# Designing a minibinder against a Butyricicoccus tail terminator

The target was the tail terminator from Butyricicoccus.

Target sequence: MTTQKDIMDALNDLTAQCFPGRTTYRDAWPEQFTRPSLFLVAEPREEIGGNRYTVELKQVFGVQINDAVDDHYEADTDRLSEETDRLMEELSLGVLPVGDRALHIDKLASERVEAASVIKVTLHWFDDRPQRKTEQPPAAKGLDIVTQVRNNGGGTA

Starting binder, 92 residues: MTRLQKLIEKAKAAFRLILANGVKNPRMRALIEAFLETEVEELAERIRRDPDSVALWLLQYLGFPVRVDPDDPDDVLEDFDEEQFQRALRRR

Computed backbone of the complex, before any changes:
Amino acid sequence: MTTQKDIMDALNDLTAQCFPGRTTYRDAWPEQFTRPSLFLVAEPREEIGGNRYTVELKQVFGVQINDAVDDHYEADTDRLSEETDRLMEELSLGVLPVGDRALHIDKLASERVEAASVIKVTLHWFDDRPQRKTEQPPAAKGLDIVTQVRNNGGGTA
Amino acid sequence: MTRLQKLIEKAKAAFRLILANGVKNPRMRALIEAFLETEVEELAERIRRDPDSVALWLLQYLGFPVRVDPDDPDDVLEDFDEEQFQRALRRR
Repeated sequence: MTTQKDIMDALNDLTAQCFPGRTTYRDAWPEQFTRPSLFLVAEPREEIGGNRYTVELKQVFGVQINDAVDDHYEADTDRLSEETDRLMEELSLGVLPVGDRALHIDKLASERVEAASVIKVTLHWFDDRPQRKTEQPPAAKGLDIVTQVRNNGGGTA
Repeated sequence: MTRLQKLIEKAKAAFRLILANGVKNPRMRALIEAFLETEVEELAERIRRDPDSVALWLLQYLGFPVRVDPDDPDDVLEDFDEEQFQRALRRR
């Protein structure tokens, strides 16, 4: 099971690599936040499909790049664009590695907001449903004896 | 050795060459290094168990059109795509 925390930690690792030393706020931030900084936010997780044993999951995560501003509260447009492209390039692999899993990026979009850039990452993956103790079927009802325990290294041949 | 395990051995050989030529992206380098440091049997188990495994993704990245059937974990479809491999080398 891949948790929201696991994904947020992986995003945080990625953004820390792209923007070393930049202050990062996760899930919540004060009205008076520092600049430059990053906001990491998770939208609600969606179950979009699956079967009795497997669930298909989708969740959008946001990365807001807050850049330094001048005396008029305006960011350097070229710098903000370069910062946006830097993170977009890392996400262009098409997956976000989370532990030994590679979560598929279905959509990657960016937009400019006031003195900031928002990148939205739509992740898509599969997880196992929690198994009910009495409802799990045997591995093979009637057991197909095509392999033997320990002595049949060649039994699969 | 199963067909999947043989494919993983080919992928390890390819990634050793990629590392020797240098990998600029440190996150990609770390994924490749972890793949090389993990035993073939464990990688095969991860691929059979999880359609979202990094190990499976790395095979597909090299151009191996790997499809894993949960009922037949040795169902590996096609040979190494040399052209996709050469494109991957040029991007590194």

All structures and outcomes here are model predictions, and none has been tested in the lab.

Design 1. The first substitutions were L31R, D50S and D52E. Binder L31 had packed against target P97, while loop residues D50 and D52 formed salt bridges with target R101. D52 also touched W125 and hydrogen-bonded to the backbone of A102 and F126. The set was predicted to be strongly deleterious, with no reliable binding pose. Burying a charge against proline, removing a salt bridge or lengthening residue 52 could each have been responsible.

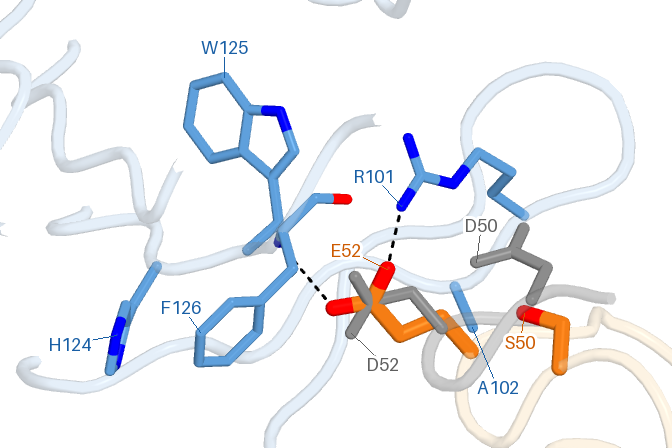
D52E and D50S near target R101, A102 and W125, with old side chains in gray, new ones in orange and target residues in blue. Each close-up shows one of several predicted models, with close polar atoms joined by dashes; only those that persist from model to model count as bonds in the text.

Design 2. L31R was next combined with D52M and S53M, where the serine had only grazed target D100, R101 and A102. The prediction was again strongly deleterious, and the binder could not be placed with confidence. Methionine lacks aspartate's polar contacts, though the recurring L31R was an equally plausible cause.

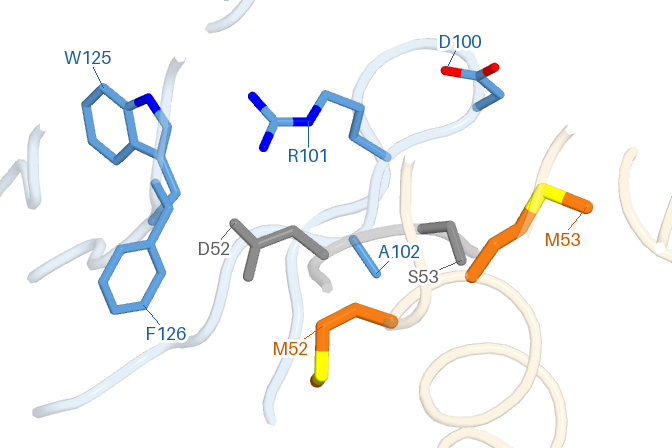
D52M and S53M, overlaid on the earlier pose, near target R101, A102 and W125.

Design 3. D52N and V54Q came with D74L, at a loop position without lasting target contact. V54, in helix 4, had rested against target D100, R101 and A102, with a backbone hydrogen bond to D100. Predicted to be beneficial, this design became the incumbent, the best so far. N52 gave up the R101 salt bridge but gained a hydrogen bond to the A102 backbone, and Q54 added bonds to the G99 and R101 backbone. As the pose shifted, binder P51 met target F126 and binder R46 lost its salt bridge to D100. Amides can both donate and accept hydrogen bonds, which probably suited this exposed backbone, although no substitution was tested alone.

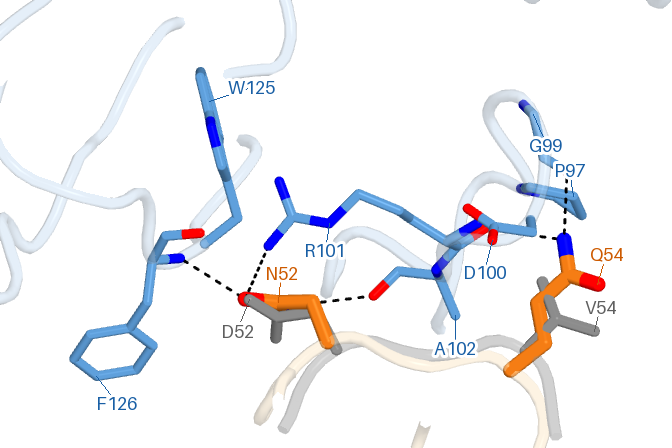
D52N and V54Q beside target G99, D100, R101, A102 and F126.

Design 4. D50L and N52K altered the loop that contacted target R101, A102 and F126, while W57Y replaced a helix 4 tryptophan lying against V95 and A102. Together they were predicted to be strongly deleterious, leaving no dependable pose. Removing an acid and adding a lysine beside the positive R101 was a likely reason.

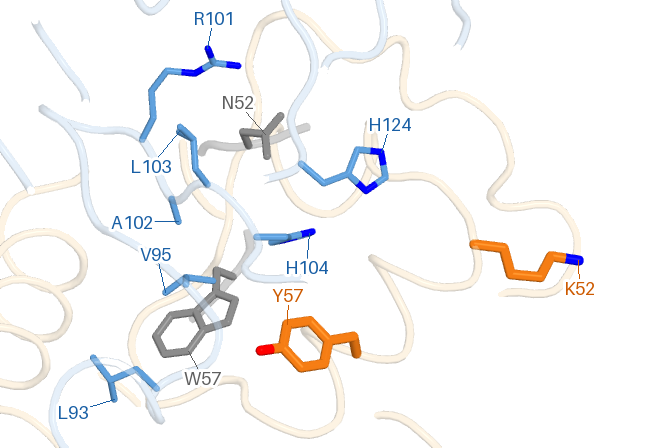
W57Y and N52K, overlaid on the earlier pose, near target V95, R101 and A102.

Design 5. W57Y, at the contact with target V95 and A102, was paired with P73Y, whose proline had no persistent target contact. The pair was predicted to be neutral, so the incumbent stayed. Y57 kept the packing and hydrogen-bonded to the backbone of target L93, while Y73 reached A140. Tyrosine apparently fitted at 57, but these new contacts brought no net gain.

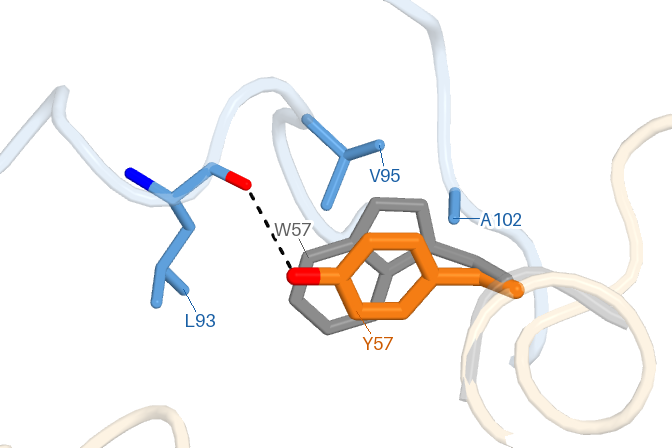
W57Y beside target L93, V95 and A102, with the old binder overlaid on the new pose.

Design 6. This time W57Y accompanied L31M, at the helix 2 contact with target P97, and D79R, in helix 5 without steady target contact. The combination was predicted to be strongly beneficial and became the incumbent. M31 still lay against P97, Y57 again bonded to the L93 backbone, and R79 made no lasting contact. In the shifted pose, binder N25 packed against target L93 and binder P26 against Q17. Flexible methionine may have let helix 2 settle better, but the credit belonged to all three substitutions together.

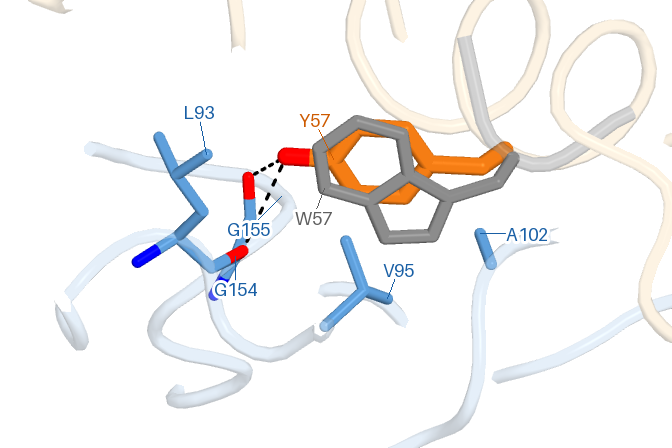
W57Y near target L93, V95 and A102, with the old binder overlaid on the new pose.

Design 7. Q54P and Y57F changed two residues that hydrogen-bonded to the target backbone, and V68P changed a loop residue with no stable contact. A strongly deleterious effect was predicted. P54 kept its packing but lost all its hydrogen bonds, F57 lost the bond to L93, and the new contacts of binder N25 and P26 disappeared. Proline has no backbone NH and phenylalanine no hydroxyl, so lost polar anchoring probably contributed.

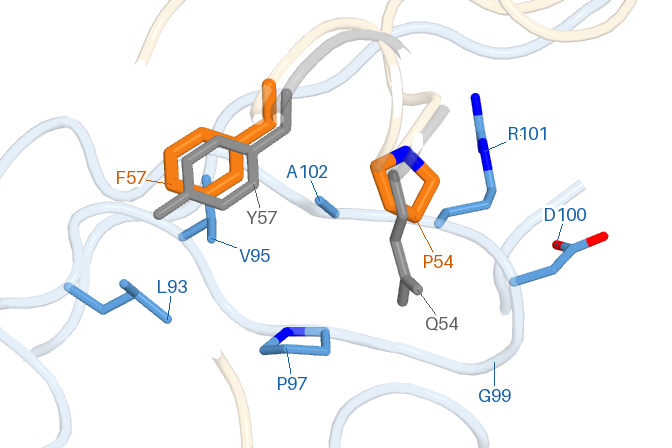
Q54P and Y57F near target L93, V95, G99, D100 and R101.

Design 8. N52D and Q54P replaced both amides facing the target's G99 to A102 stretch, alongside Q84A, which had no regular contact in helix 6. This too was predicted to be strongly deleterious, and no convincing pose emerged. Aspartate had been accommodated at 52 in the starting binder, so the likelier problem was the proline, or losing both amides at once.

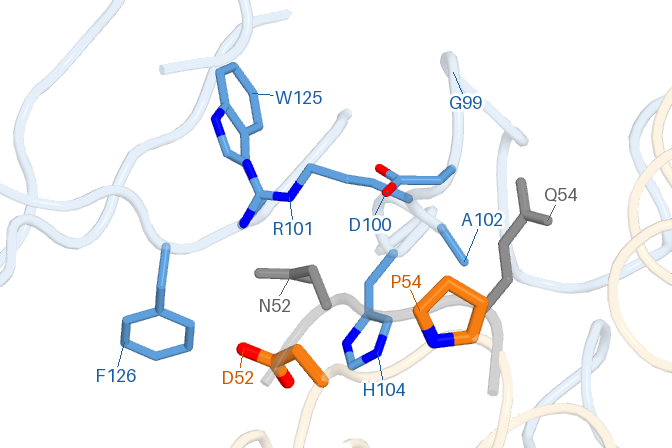
N52D and Q54P, overlaid on the earlier pose, near target D100, R101, A102 and F126.

Design 9. K6E, in helix 1, and R67V, in a loop, replaced two basic residues that had no sustained contact with the target. The pair was predicted to be beneficial and was carried forward as the incumbent. The pose shifted, but neither new residue engaged the target, so the contacts did not explain the gain.

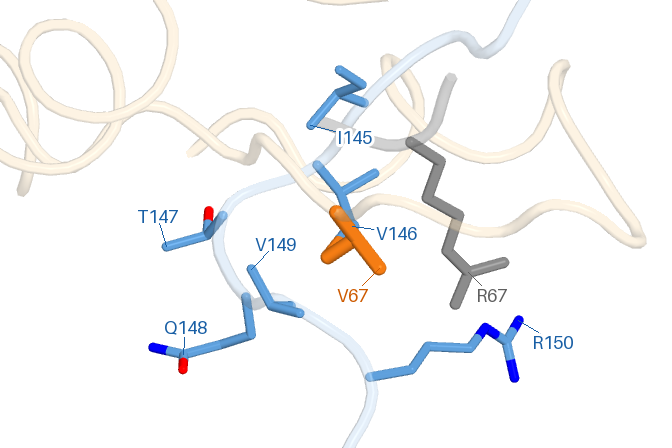
R67V with target I145 to R150, the old binder overlaid on the new pose.

Design 10. N52E lengthened the residue contacting target A102, W125 and F126, while V67R and R79S changed positions without steady contacts. The outcome was predicted to be strongly deleterious, with the binder's placement uncertain. As in designs 1, 2 and 4, a longer side chain at 52 coincided with loss of the pose, suggesting a tight site.

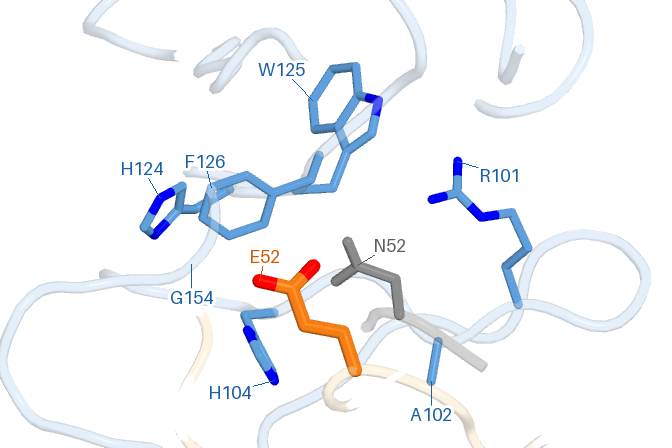
N52E, overlaid on the earlier pose, near target R101, A102, W125 and F126.

Design 11. The substitutions were R27Y, Q54M and R79E. In helix 2, R27 had packed against target L14 and P97 and hydrogen-bonded to Q17 and the D13 backbone. Q54 had gripped the G99 to R101 backbone, and R79 had no stable partner. The trio was predicted to be strongly deleterious. Y27 bonded to the D13 and L14 backbone but lost the P97 contact and the Q17 hydrogen bond. M54 lost the bonds to G99 and R101, and binder N52 lost one to A102. Methionine matched glutamine's size but not its polarity, which may explain part of the decline.

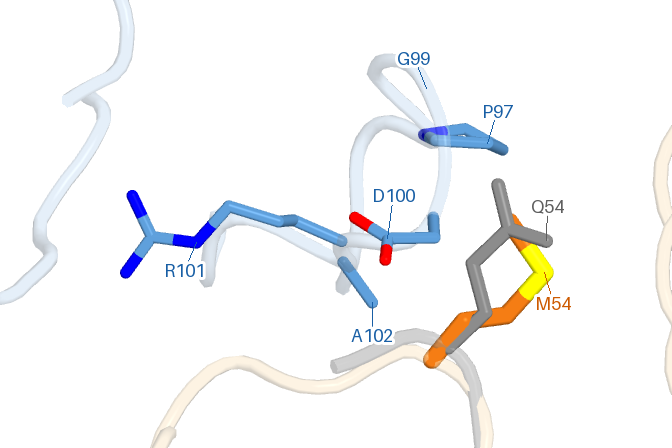
Q54M near target G99, D100 and R101, with the old binder overlaid on the new pose.

Design 12. S53E changed a serine that just brushed target D100 and A102, while L74H and V76K changed residues with no lasting contact. These were predicted to be strongly deleterious. E53 remained marginal, and K76 only skimmed target D144. The contacts offered little explanation, though an acid near D100 or disturbed packing within the binder might have mattered.

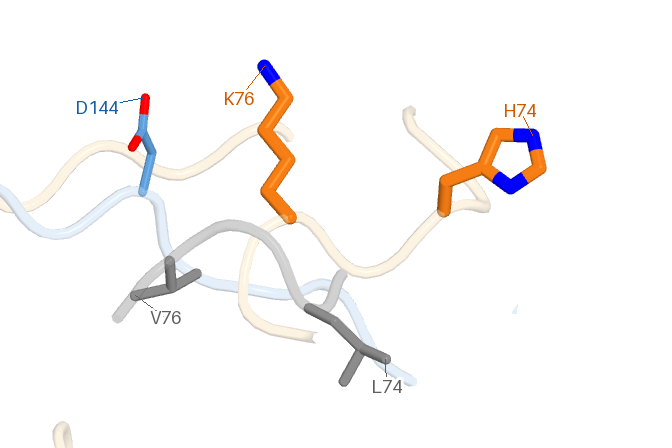
V76K and L74H with target D144, the old binder overlaid on the new pose.

Design 13. Q54P, at the contact with target G99 to A102, was combined with V67R and R79S, both without steady contacts. The design was predicted to be deleterious. P54 again packed without hydrogen bonding, a plausible cause of the drop. Design 10 had shared the other two substitutions and fared worse, suggesting that glutamate at 52 cost more than proline at 54.

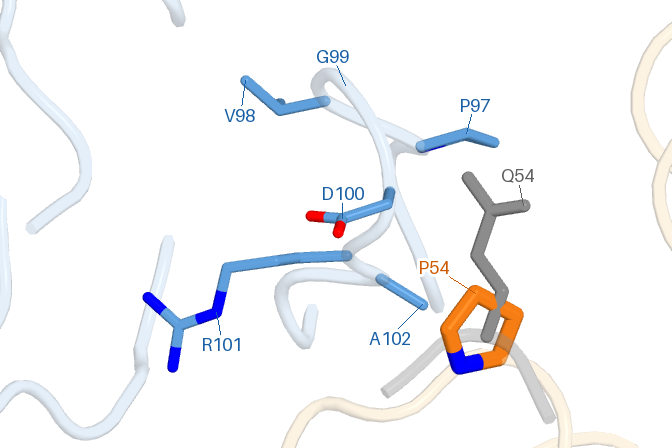
Q54P beside target G99, D100, R101 and A102.

Design 14. Y57F removed the hydroxyl from the residue bonded to the target L93 backbone, while D69P and R79L changed positions lacking stable contacts. The predicted effect was deleterious. F57 still lay against V95 and A102, but the hydrogen bond was gone, and binder N25 and M28 lost their packing against L93. The hydroxyl may have helped hold this patch together, though the accompanying substitutions could also have contributed.

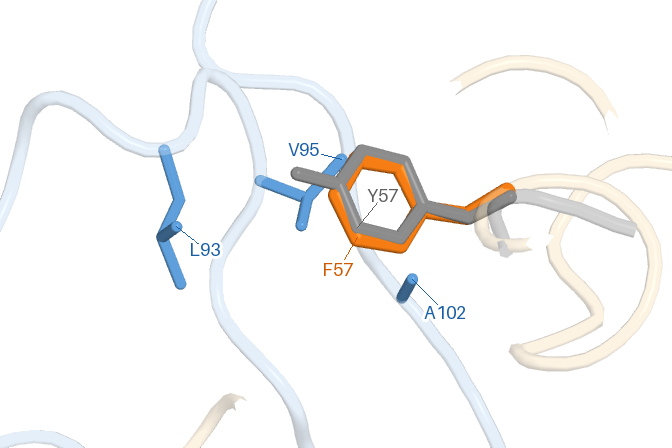
Y57F beside target L93, V95 and A102.

Design 15. R46M replaced a helix 3 arginine that only lightly touched target D100, and G63S and D69E changed loop residues with no consistent contact. They were predicted to be strongly deleterious, and no trustworthy pose remained. The contacts did not account for this, though the loop may have needed glycine's flexibility.

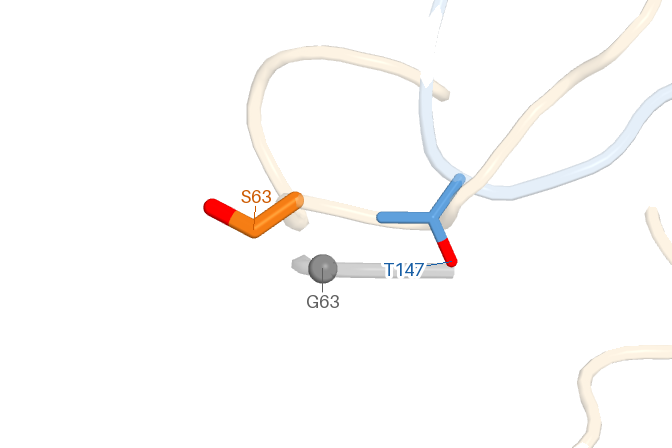
G63S, overlaid on the earlier pose, with target T147.

Design 9 was the best overall, with a confidently modelled interface and a large predicted improvement over the start. It carried K6E, L31M, D52N, V54Q, W57Y, R67V, D74L and D79R.

Final binder: MTRLQELIEKAKAAFRLILANGVKNPRMRAMIEAFLETEVEELAERIRRDPNSQALYLLQYLGFPVVVDPDDPLDVLERFDEEQFQRALRRR

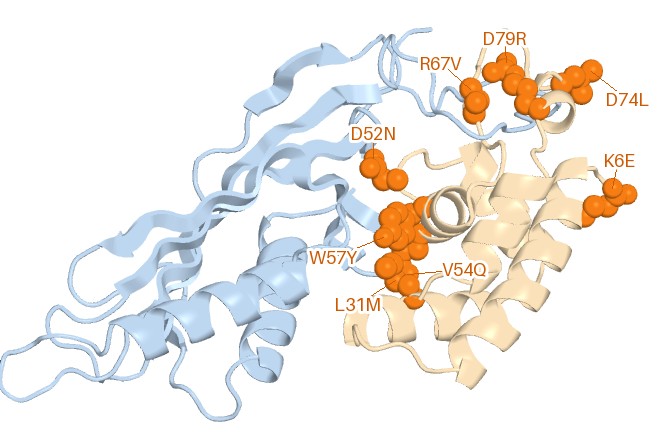
The final complex, with the target in pale blue, the binder in pale orange and the substituted side chains as orange spheres.

For this target, the predictions favor a binder that hydrogen-bonds to exposed backbone and packs against the nonpolar residues nearby. At the core are a short amide at binder position 52, for target A102, W125 and F126, and glutamine at 54, for G99 to R101. Beside them, binder D50 pairs with R101 and P51 rests on F126. Position 57 suits an aromatic ring on V95 and A102, preferably tyrosine, which also bonds to the L93 backbone. In and around helix 2, binder R27 spans target D13, L14, Q17 and P97, with nonpolar M31 on P97, N25 and M28 on L93, and P26 on Q17.

The predictions disfavor long side chains at 52, proline or methionine at 54, phenylalanine at 57 and arginine at 31, although each was only tried alongside other substitutions. They also suggest care outside the interface, where changes moved the predicted outcome without any clear change in contacts.